A nanobody against the HigA antidote protein

A glycine, with no side chain to cover its backbone, sits in a loop at the site considered here, with helices nearby. The target is a bacterial addiction module antidote protein of the HigA family, and the binder is a nanobody. The structures are computed, and so are the outcomes, which reflect predicted interfaces rather than measured affinities.

Target sequence: MKTRDRRPTSVGEMLKEEFLLPLGLTQREFAEHLGLEVKAINRLVNNKTSISPIMALKIASALGTTPEFWMNLQIANDLWELKNSDIELPRPISA

Starting nanobody: QVQLVESGGGLVQAGGSLRLSCAASGSLSNVQREGWYRQAPGKQRELVAAINIQGQIRYADSVKGRFTLSRDNAKNTVYLQMNSLKPEDTAVYYCNVIDGRSYWGQGTQVTVSS

Here is the predicted structure of the unmutated complex.
């Protein structure tokens, strides 16, 4: 029996559930620490925007992670979404 | 695949001490944060102590000065030394490691009697 891979934790889920909530930080407090509007953090937490490299650097510095951790989460999520959709992909070019 | 194994829980009288251990089985290549959470019956899970890759440690206010988080790199093991235990510390304690995803142990019971 073939099963689809489980959906990876989204950047928004990871940020909210594993960092902000446990640290007792509101989205507003976190945004202020980063010098950003709260709307930018809210959009990221709710998966309304992809994390950019600049944002990954800022978040990583603030939370004591690597920026690659956040970018790799985004990549994994994006590829999972596409692989589990009905998009049409080009056929292989003959080797 | 990583599995986290907690040990060191048990029953202790108020004022006593326990040392919790968390050992990882499997390969952890890029640990981003590790630490301990706890959950008492009917309450939400709360962070007890965590250390990030910069070595900064955060303690819950309720445990500051009583609990100490440490790591033995040679044994790839994280410890939570819990001193001056109070009945309010009674909970299931969970090890947590973030490395590509969030890993959780099965938990170890700590019960502090008065």
């Amino acid at each position: 029996m073939k099963t689809r891979d489980r959906r990876p934790t989204s950047v928004g889920e990871m940020l909210k559930e594993e960092f902000l909530l446990p640290l007792g930080l509101t989205q507003r407090e976190f945004a202020e620490h980063l010098g950003l509007e709260v709307k930018a953090i809210n959009r990221l937490v709710n998966n309304k925007t992809s994390i950019s490299p600049i944002m990954a650097l800022k978040i990583a510095s603030a939370l004591g992670t690597t920026p690659e951790f956040w970018m790799n989460l985004q990549i994994a999520n994006d590829l999972w979404e596409l692989k589990n959709s009905d998009i049409e992909l080009p056929r292989p070019i003959s080797a | 695949q990583v599995q986290l194994v907690e040990s060191g829980g048990g029953l202790v009288q108020a004022g006593g001490s326990l040392r919790l251990s968390c050992a990882a089985s499997g390969s952890l290549s890029n640990v981003q944060r590790e630490g301990w959470y706890r959950q008492a019956p009917g309450k939400q899970r709360e962070l007890v102590a965590a250390i990030n890759i910069q070595g900064q440690i955060r303690y819950a206010d309720s445990v500051k000065g009583r609990f100490t988080l440490s790591r033995d790199n040679a044994k790839n093991t994280v410890y939570l030394q819990m001193n001056s235990l109070k009945p309010e510390d009674t909970a299931v304690y969970y090890c947590n490691v973030i490395d590509g995803r969030s890993y959780w142990g099965q938990g170890t019971q700590v019960t502090v009697s008065s």

Numbering runs sequentially along each chain, without an antibody scheme. The glycine is target Gly64, which the nanobody approaches with CDR2, one of its three binding loops. Every replacement is in the nanobody, and each trial is compared with the working design, the best so far.

Q: What does Arg58His/Gly100Ala, in CDR2 and CDR3, do to the starting design?

A: The pair is predicted to be beneficial and becomes the working design. His58 still rests against target Leu23 but lacks the arginine's hydrogen bond to its backbone. Ala100 grazes target Met14 and Leu73, where glycine grazed Phe69 and Leu73. These contacts do not explain the gain, and neither replacement can take the credit alone.

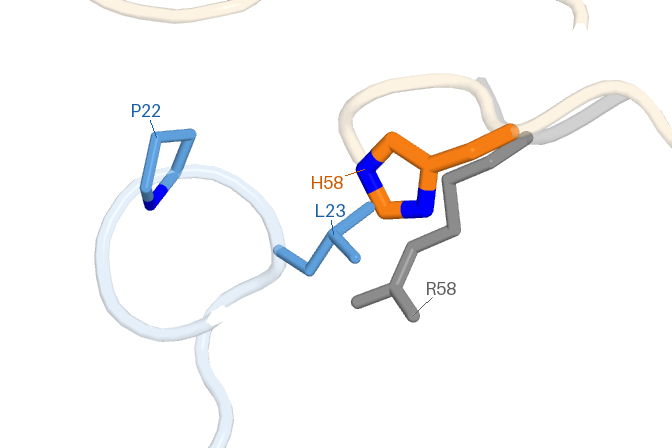
Arg58His beside target Pro22 and Leu23, with the old side chain gray, the new one orange and target residues blue. Only one of the repeated predictions is pictured each time, with dashes for its possible hydrogen bonds; the description keeps to bonds found in a majority of the models.

Q: How does Asn52Lys/Ser102Asn, again in CDR2 and CDR3, fare?

A: It ranks far lower. Asn52 lies against target Gly64, and Ser102 touches and hydrogen-bonds to target Glu18. Longer side chains may crowd these spots, but the variant cannot be placed reliably, so its contacts are unknown.

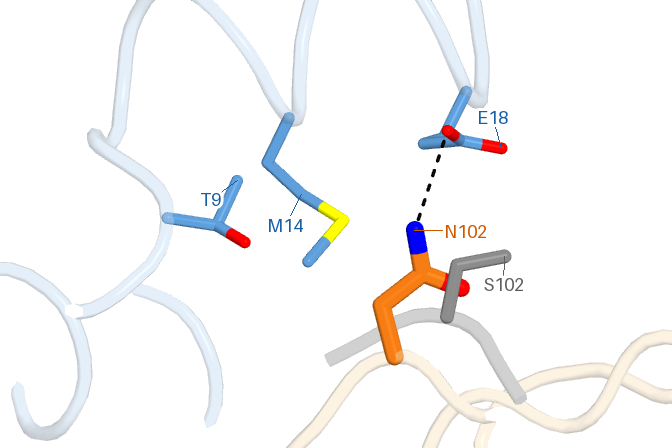
Ser102Asn with target Thr9, Met14 and Glu18.

Q: What follows from Gln32Asn/Arg33Phe in CDR1?

A: Predicted binding is much weaker. Gln32 lies on target Thr65 and Phe69 and hydrogen-bonds to both the side chain and backbone of Thr66, while Arg33 bonds to the backbone of target Glu18. No trustworthy arrangement emerges for the variant, but asparagine has less reach and phenylalanine cannot make the arginine's bond.

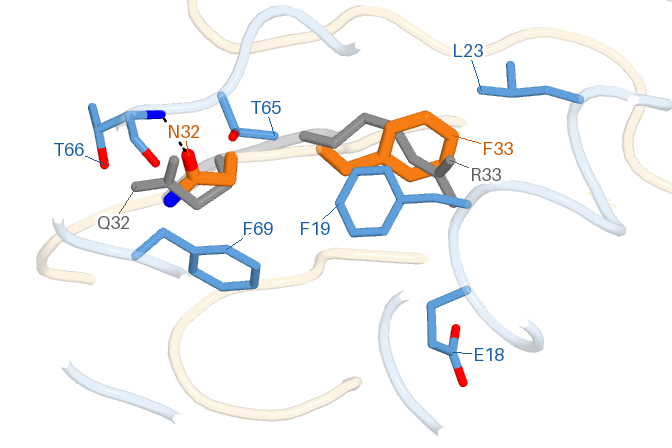
Gln32Asn/Arg33Phe with target Glu18, Phe19, Thr65, Thr66 and Phe69.

Q: And Arg33Met/Ile53Ser, in CDR1 and CDR2?

A: This is predicted to be neutral, so the working design stays. Met33 trades the bond to target Glu18 for nonpolar contact with Phe19. Ser53 loses the isoleucine's packing along target Gly64, Thr65 and Thr66, but keeps the backbone-to-backbone bond with Gly64 and adds another bond to that backbone, as does nanobody Gln54. The gains may offset the losses.

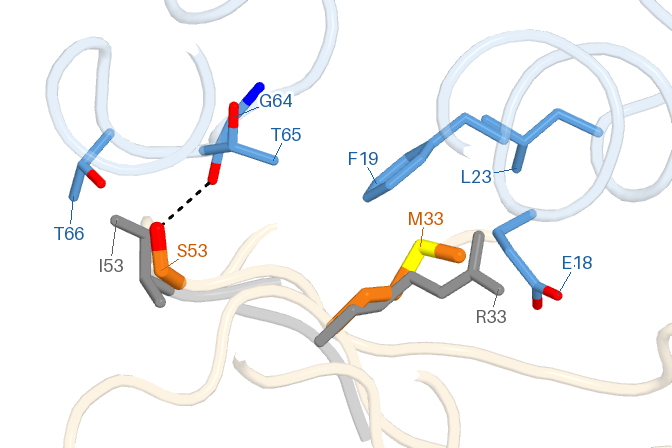
Arg33Met/Ile53Ser with target Glu18, Phe19, Gly64, Thr65 and Thr66.

Q: Where does Ile53Val/Gln56Arg, both in CDR2, rank?

A: It ranks about level and is not kept. The smaller Val53 retains the backbone bond to target Gly64 but lies only against Thr65. Gln56 merely brushes Gly64, and Arg56 finds no lasting partner. Elsewhere, nanobody Arg101 gains a bond to the backbone of target Arg7, possibly making up for lost packing.

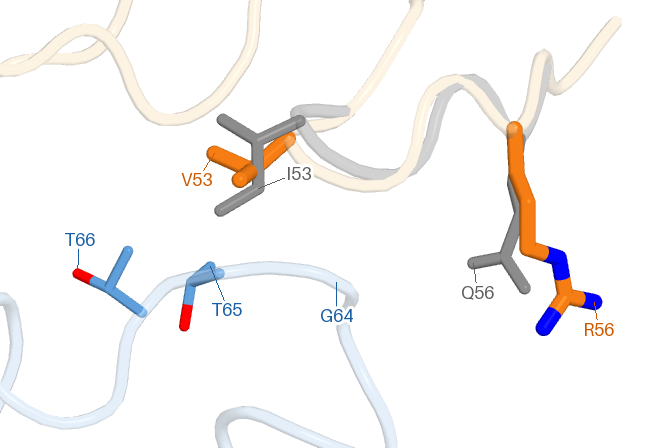
Ile53Val/Gln56Arg with target Gly64, Thr65 and Thr66.

Q: What comes of Ala100Gly/Ser102Asn in CDR3?

A: It is predicted to be deleterious. Gly100 returns to grazing target Phe69 and Leu73. Asn102 still hydrogen-bonds to target Glu18 but no longer nestles against it as serine does. Either a poorer fit there or the added flexibility of glycine could be responsible.

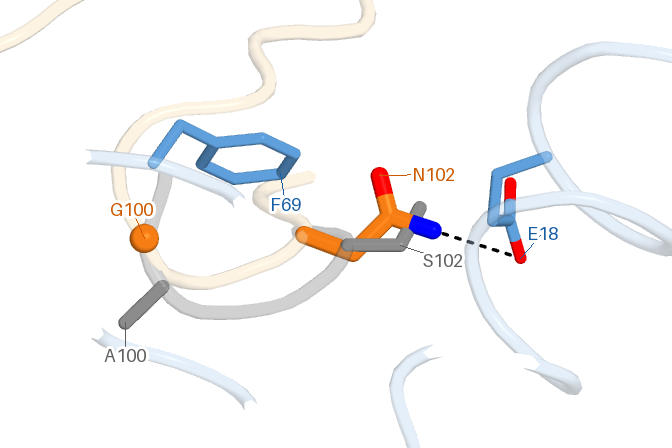
Ala100Gly/Ser102Asn with target Glu18 and Phe69.

Q: How does the model judge Gln32Tyr/Arg101Ile, in CDR1 and CDR3?

A: The variant ranks far lower, and its position on the target is uncertain. Isoleucine removes the positive charge that Arg101 holds against target Arg6, which would not be expected to hurt. Suspicion therefore falls on Tyr32, whose ring is unlikely to reproduce the glutamine's bonds to target Thr66, though the pair leaves this unproven.

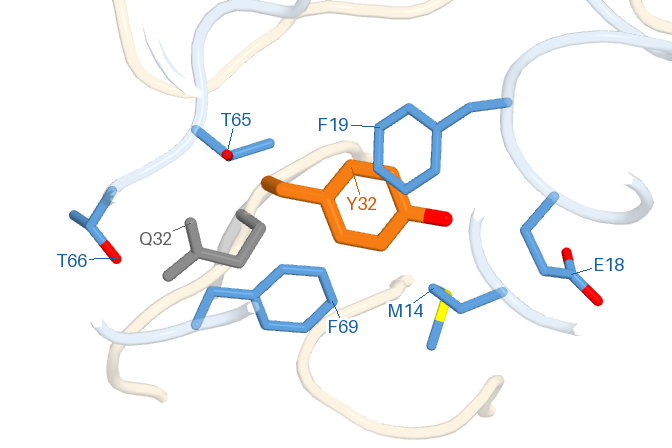
Gln32Tyr, with the variant laid onto the earlier design's pose, near target Phe19, Thr65, Thr66 and Phe69.

Q: What about Ala100Pro/Arg101Ser, neighbours in CDR3?

A: Predicted binding is essentially unchanged, and the pair is set aside. Pro100 settles against target Phe69, and Ser101 ends the close approach of like charges at target Arg6 without finding a partner. However, nanobody Ile98 loses target Met14, and Ser102 loses its hold on target Glu18. Proline may reshape the loop, giving up as much as is gained.

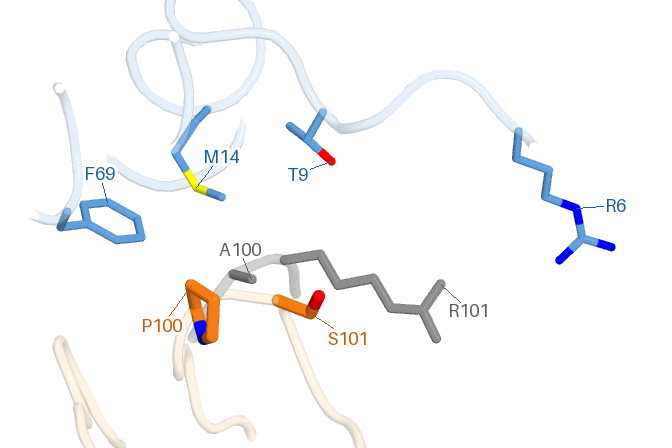
Ala100Pro/Arg101Ser with target Arg6, Thr9, Met14 and Phe69.

Q: What is the effect of Gln56Ile/Arg101Glu, in CDR2 and CDR3?

A: Predicted binding is stronger, and both replacements enter the working design. In place of a positive charge beside target Arg6, Glu101 offers a carboxylate that hydrogen-bonds to the side chain and backbone of target Thr9. Ile56 makes no persistent contact, while nanobody Gln54 gains a bond to the backbone of target Ser61. Glu101 is the more obvious explanation, but an indirect contribution from Ile56 remains possible.

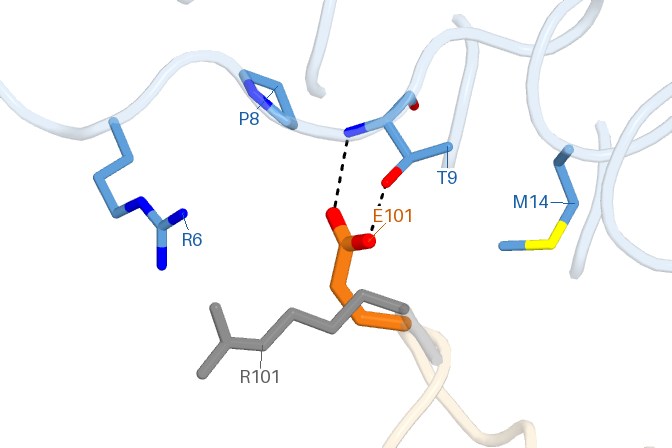
Arg101Glu with target Arg6, Pro8, Thr9 and Met14.

Q: How does Ile53Val/Asn96Asp, in CDR2 and CDR3, compare?

A: It ranks lower. Val53 keeps target Gly64 and Thr65 but falls short of Thr66. Asn96 only skims target Glu18, whereas Asp96 puts a negative charge near that acid, and nanobody Ser102 loses its bond to it. Since valine was tolerated in an earlier pair, repulsion is a plausible cause.

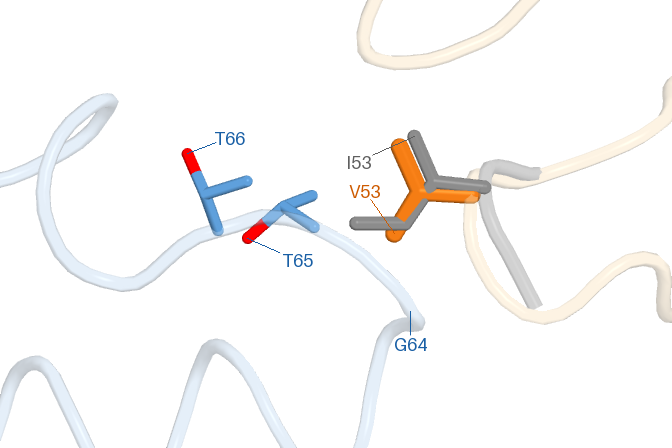
Ile53Val with target Gly64, Thr65 and Thr66.

Q: What happens with Asn52Asp/Ser102Ala?

A: The pair is predicted to be strongly deleterious. In the working design, Asn52 now hydrogen-bonds to the backbone of target Leu63; Asp52 stays against Gly64 but loses that bond, perhaps because it lacks the amide donor. Ala102 touches target Met14 and Glu18 but has no hydroxyl to bond with Glu18. Nanobody Gln54 also loses target Ser61 and Gly64, so the damage appears to spread.

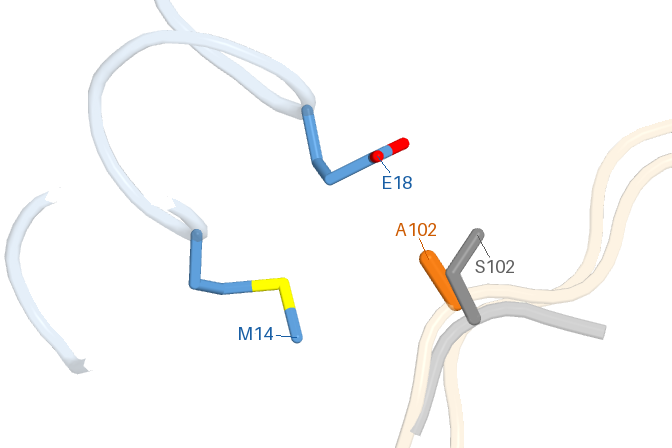
Ser102Ala with target Met14 and Glu18.

Q: What does Gln32Ile/Ile53Arg bring?

A: Predicted binding is far weaker. Ile32 preserves the contact with target Thr65 and Phe69 but forms neither bond to Thr66. Arg53 keeps the backbone bond to target Gly64 while lying only against Thr66, and nanobody Gln54 loses its bond to target Ser61. Nonpolar contact alone may be insufficient at position 32, although the arginine could share the blame.

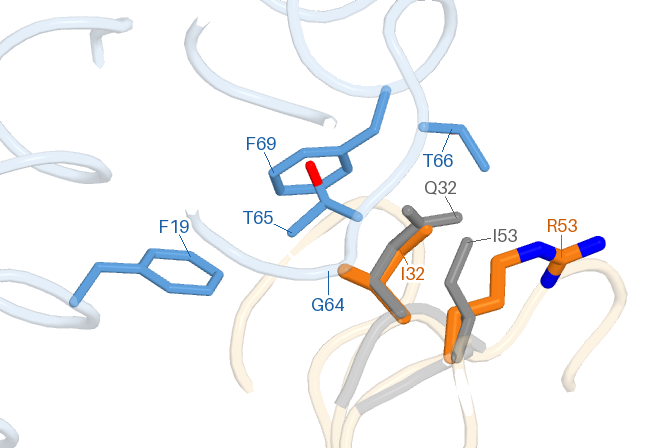
Gln32Ile/Ile53Arg with target Gly64, Thr65, Thr66 and Phe69.

Q: And Ile53Val/Glu101Asn?

A: This variant ranks lower. Val53 again holds the backbone bond to target Gly64, with its packing reduced to Thr65. Asn101, shorter and uncharged, loses the bonds to target Thr9 and gains nothing steady. That suggests the glutamate matters, though valine may add to the cost.

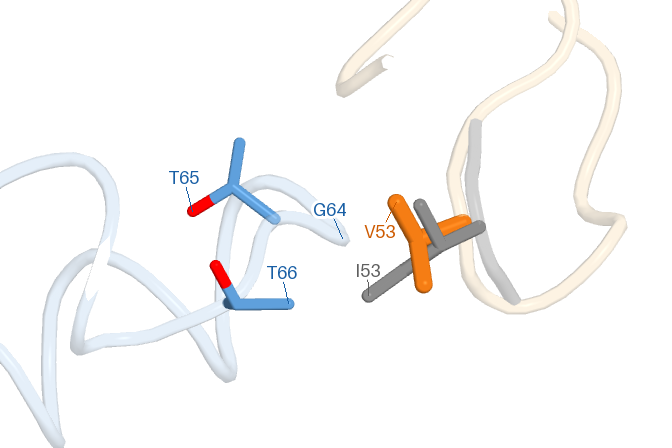
Ile53Val alongside target Gly64, Thr65 and Thr66.

Q: Where does His58Arg/Glu101Tyr stand?

A: It ranks far lower. Arg58 touches target Leu23, as histidine does, without recovering its original hydrogen bond. Tyr101 leans on target Pro8 and gives up Thr9. Nanobody Ile98 gains contact with target Glu18, but Asn52 loses its bond to target Leu63. The new packing seems a poor exchange for these bonds.

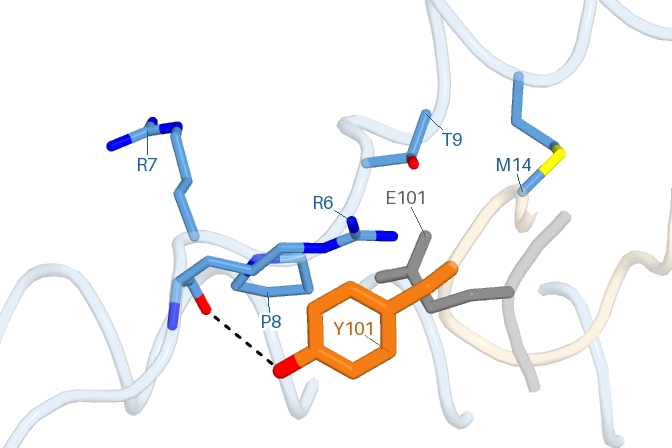
Glu101Tyr with target Arg6, Arg7, Pro8, Thr9 and Met14.

Q: What results from Ile53Asp/Asn96Arg?

A: Predicted binding is much weaker, and no dependable model of the complex results. Arginine might seem a good partner for nearby target Glu18, but it is much bulkier than Asn96. Aspartate puts a charge where Ile53 covers the target's Gly64 loop. Either could disrupt the fit.

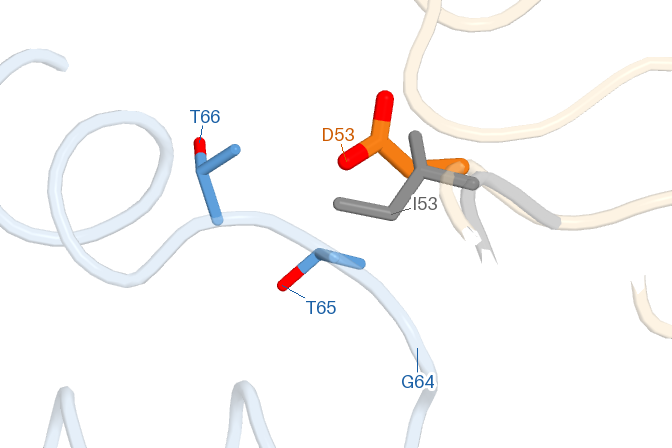
Ile53Asp with target Gly64, Thr65 and Thr66.

Q: How does His58Tyr/Asp99Val, in CDR2 and CDR3, turn out?

A: It is predicted to be deleterious. Tyr58 rests on target Leu23 just as histidine does, and Val99, like the aspartate, only brushes target Phe69. The contacts offer no explanation for the decline.

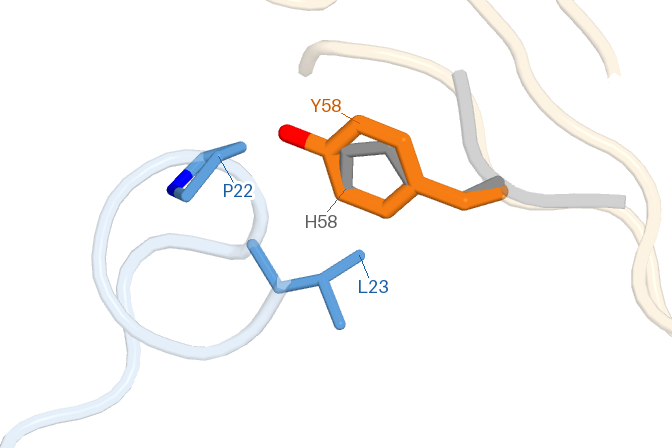
His58Tyr with target Pro22 and Leu23.

Q: What does Gln54Ser/Glu101Tyr, in CDR2 and CDR3, do?

A: It ranks lower. The short Ser54 loses the bond to the backbone of target Ser61 and scarcely reaches Gly64. Tyr101 now lies against target Arg6, again without the Thr9 bonds, and nanobody Asn52 loses its bond to target Leu63. Both replacements remove hydrogen bonds, so both may contribute.

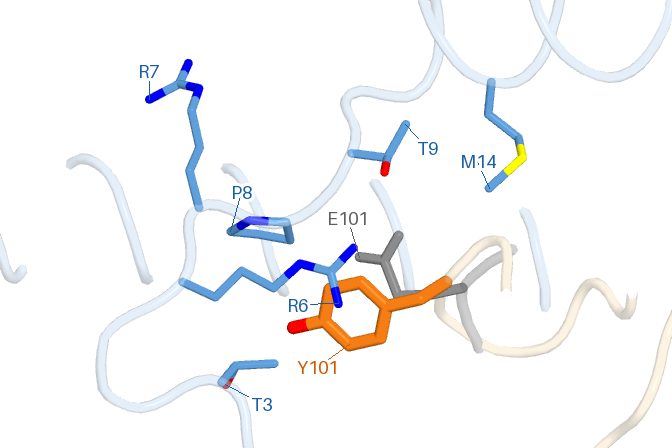
Glu101Tyr with target Thr3, Arg6, Arg7, Pro8, Thr9 and Met14.

The best design overall carries Gln56Ile/Arg58His/Gly100Ala/Arg101Glu. It ranks far higher than the start, and its interface is predicted with confidence.

Final nanobody: QVQLVESGGGLVQAGGSLRLSCAASGSLSNVQREGWYRQAPGKQRELVAAINIQGIIHYADSVKGRFTLSRDNAKNTVYLQMNSLKPEDTAVYYCNVIDAESYWGQGTQVTVSS

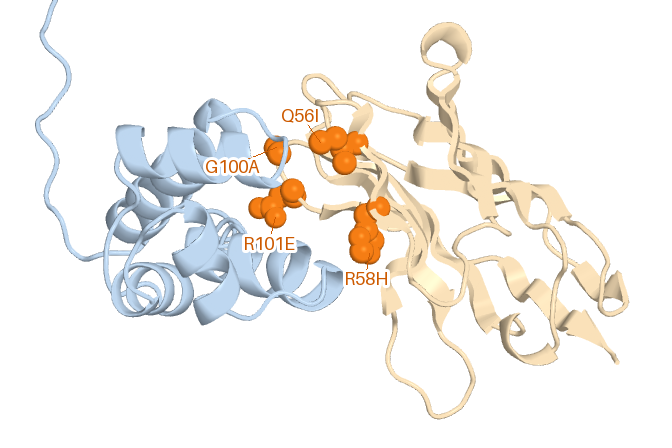
The whole final complex, with the target pale blue, the nanobody pale orange and side chains that differ from the start as orange spheres.

What this target wants must be inferred from paired replacements, but the predictions favor well-placed hydrogen bonds around a nonpolar patch. At the target's glycine loop, they favor amides: nanobody Gln32 bonding to Thr66, Asn52 to the backbone of Leu63 and Gln54 to the backbone of Ser61. Nanobody Ile53 pairs its backbone with target Gly64 and covers the loop; serine and valine there are each tolerated in one combination, without improvement.

On the helices, nanobody Ile98 covers target Met14, Phe19 and Phe69, and framework Tyr37 and Leu47 meet target Pro22, although none of these is varied. Nanobody His58 rests on target Leu23, and position 33 accommodates arginine or methionine beside target Phe19. In CDR3, the predictions favor the small hydroxyl of Ser102 at target Glu18 and the carboxylate of Glu101 at target Thr9. Ile56 and Ala100 accompany gains but have little direct contact.

The predictions disfavor pairs that replace Gln32 or Ser102, put a charge at position 52, 53 or 96, or trade the bonds of Glu101 for a shorter amide or an aromatic ring.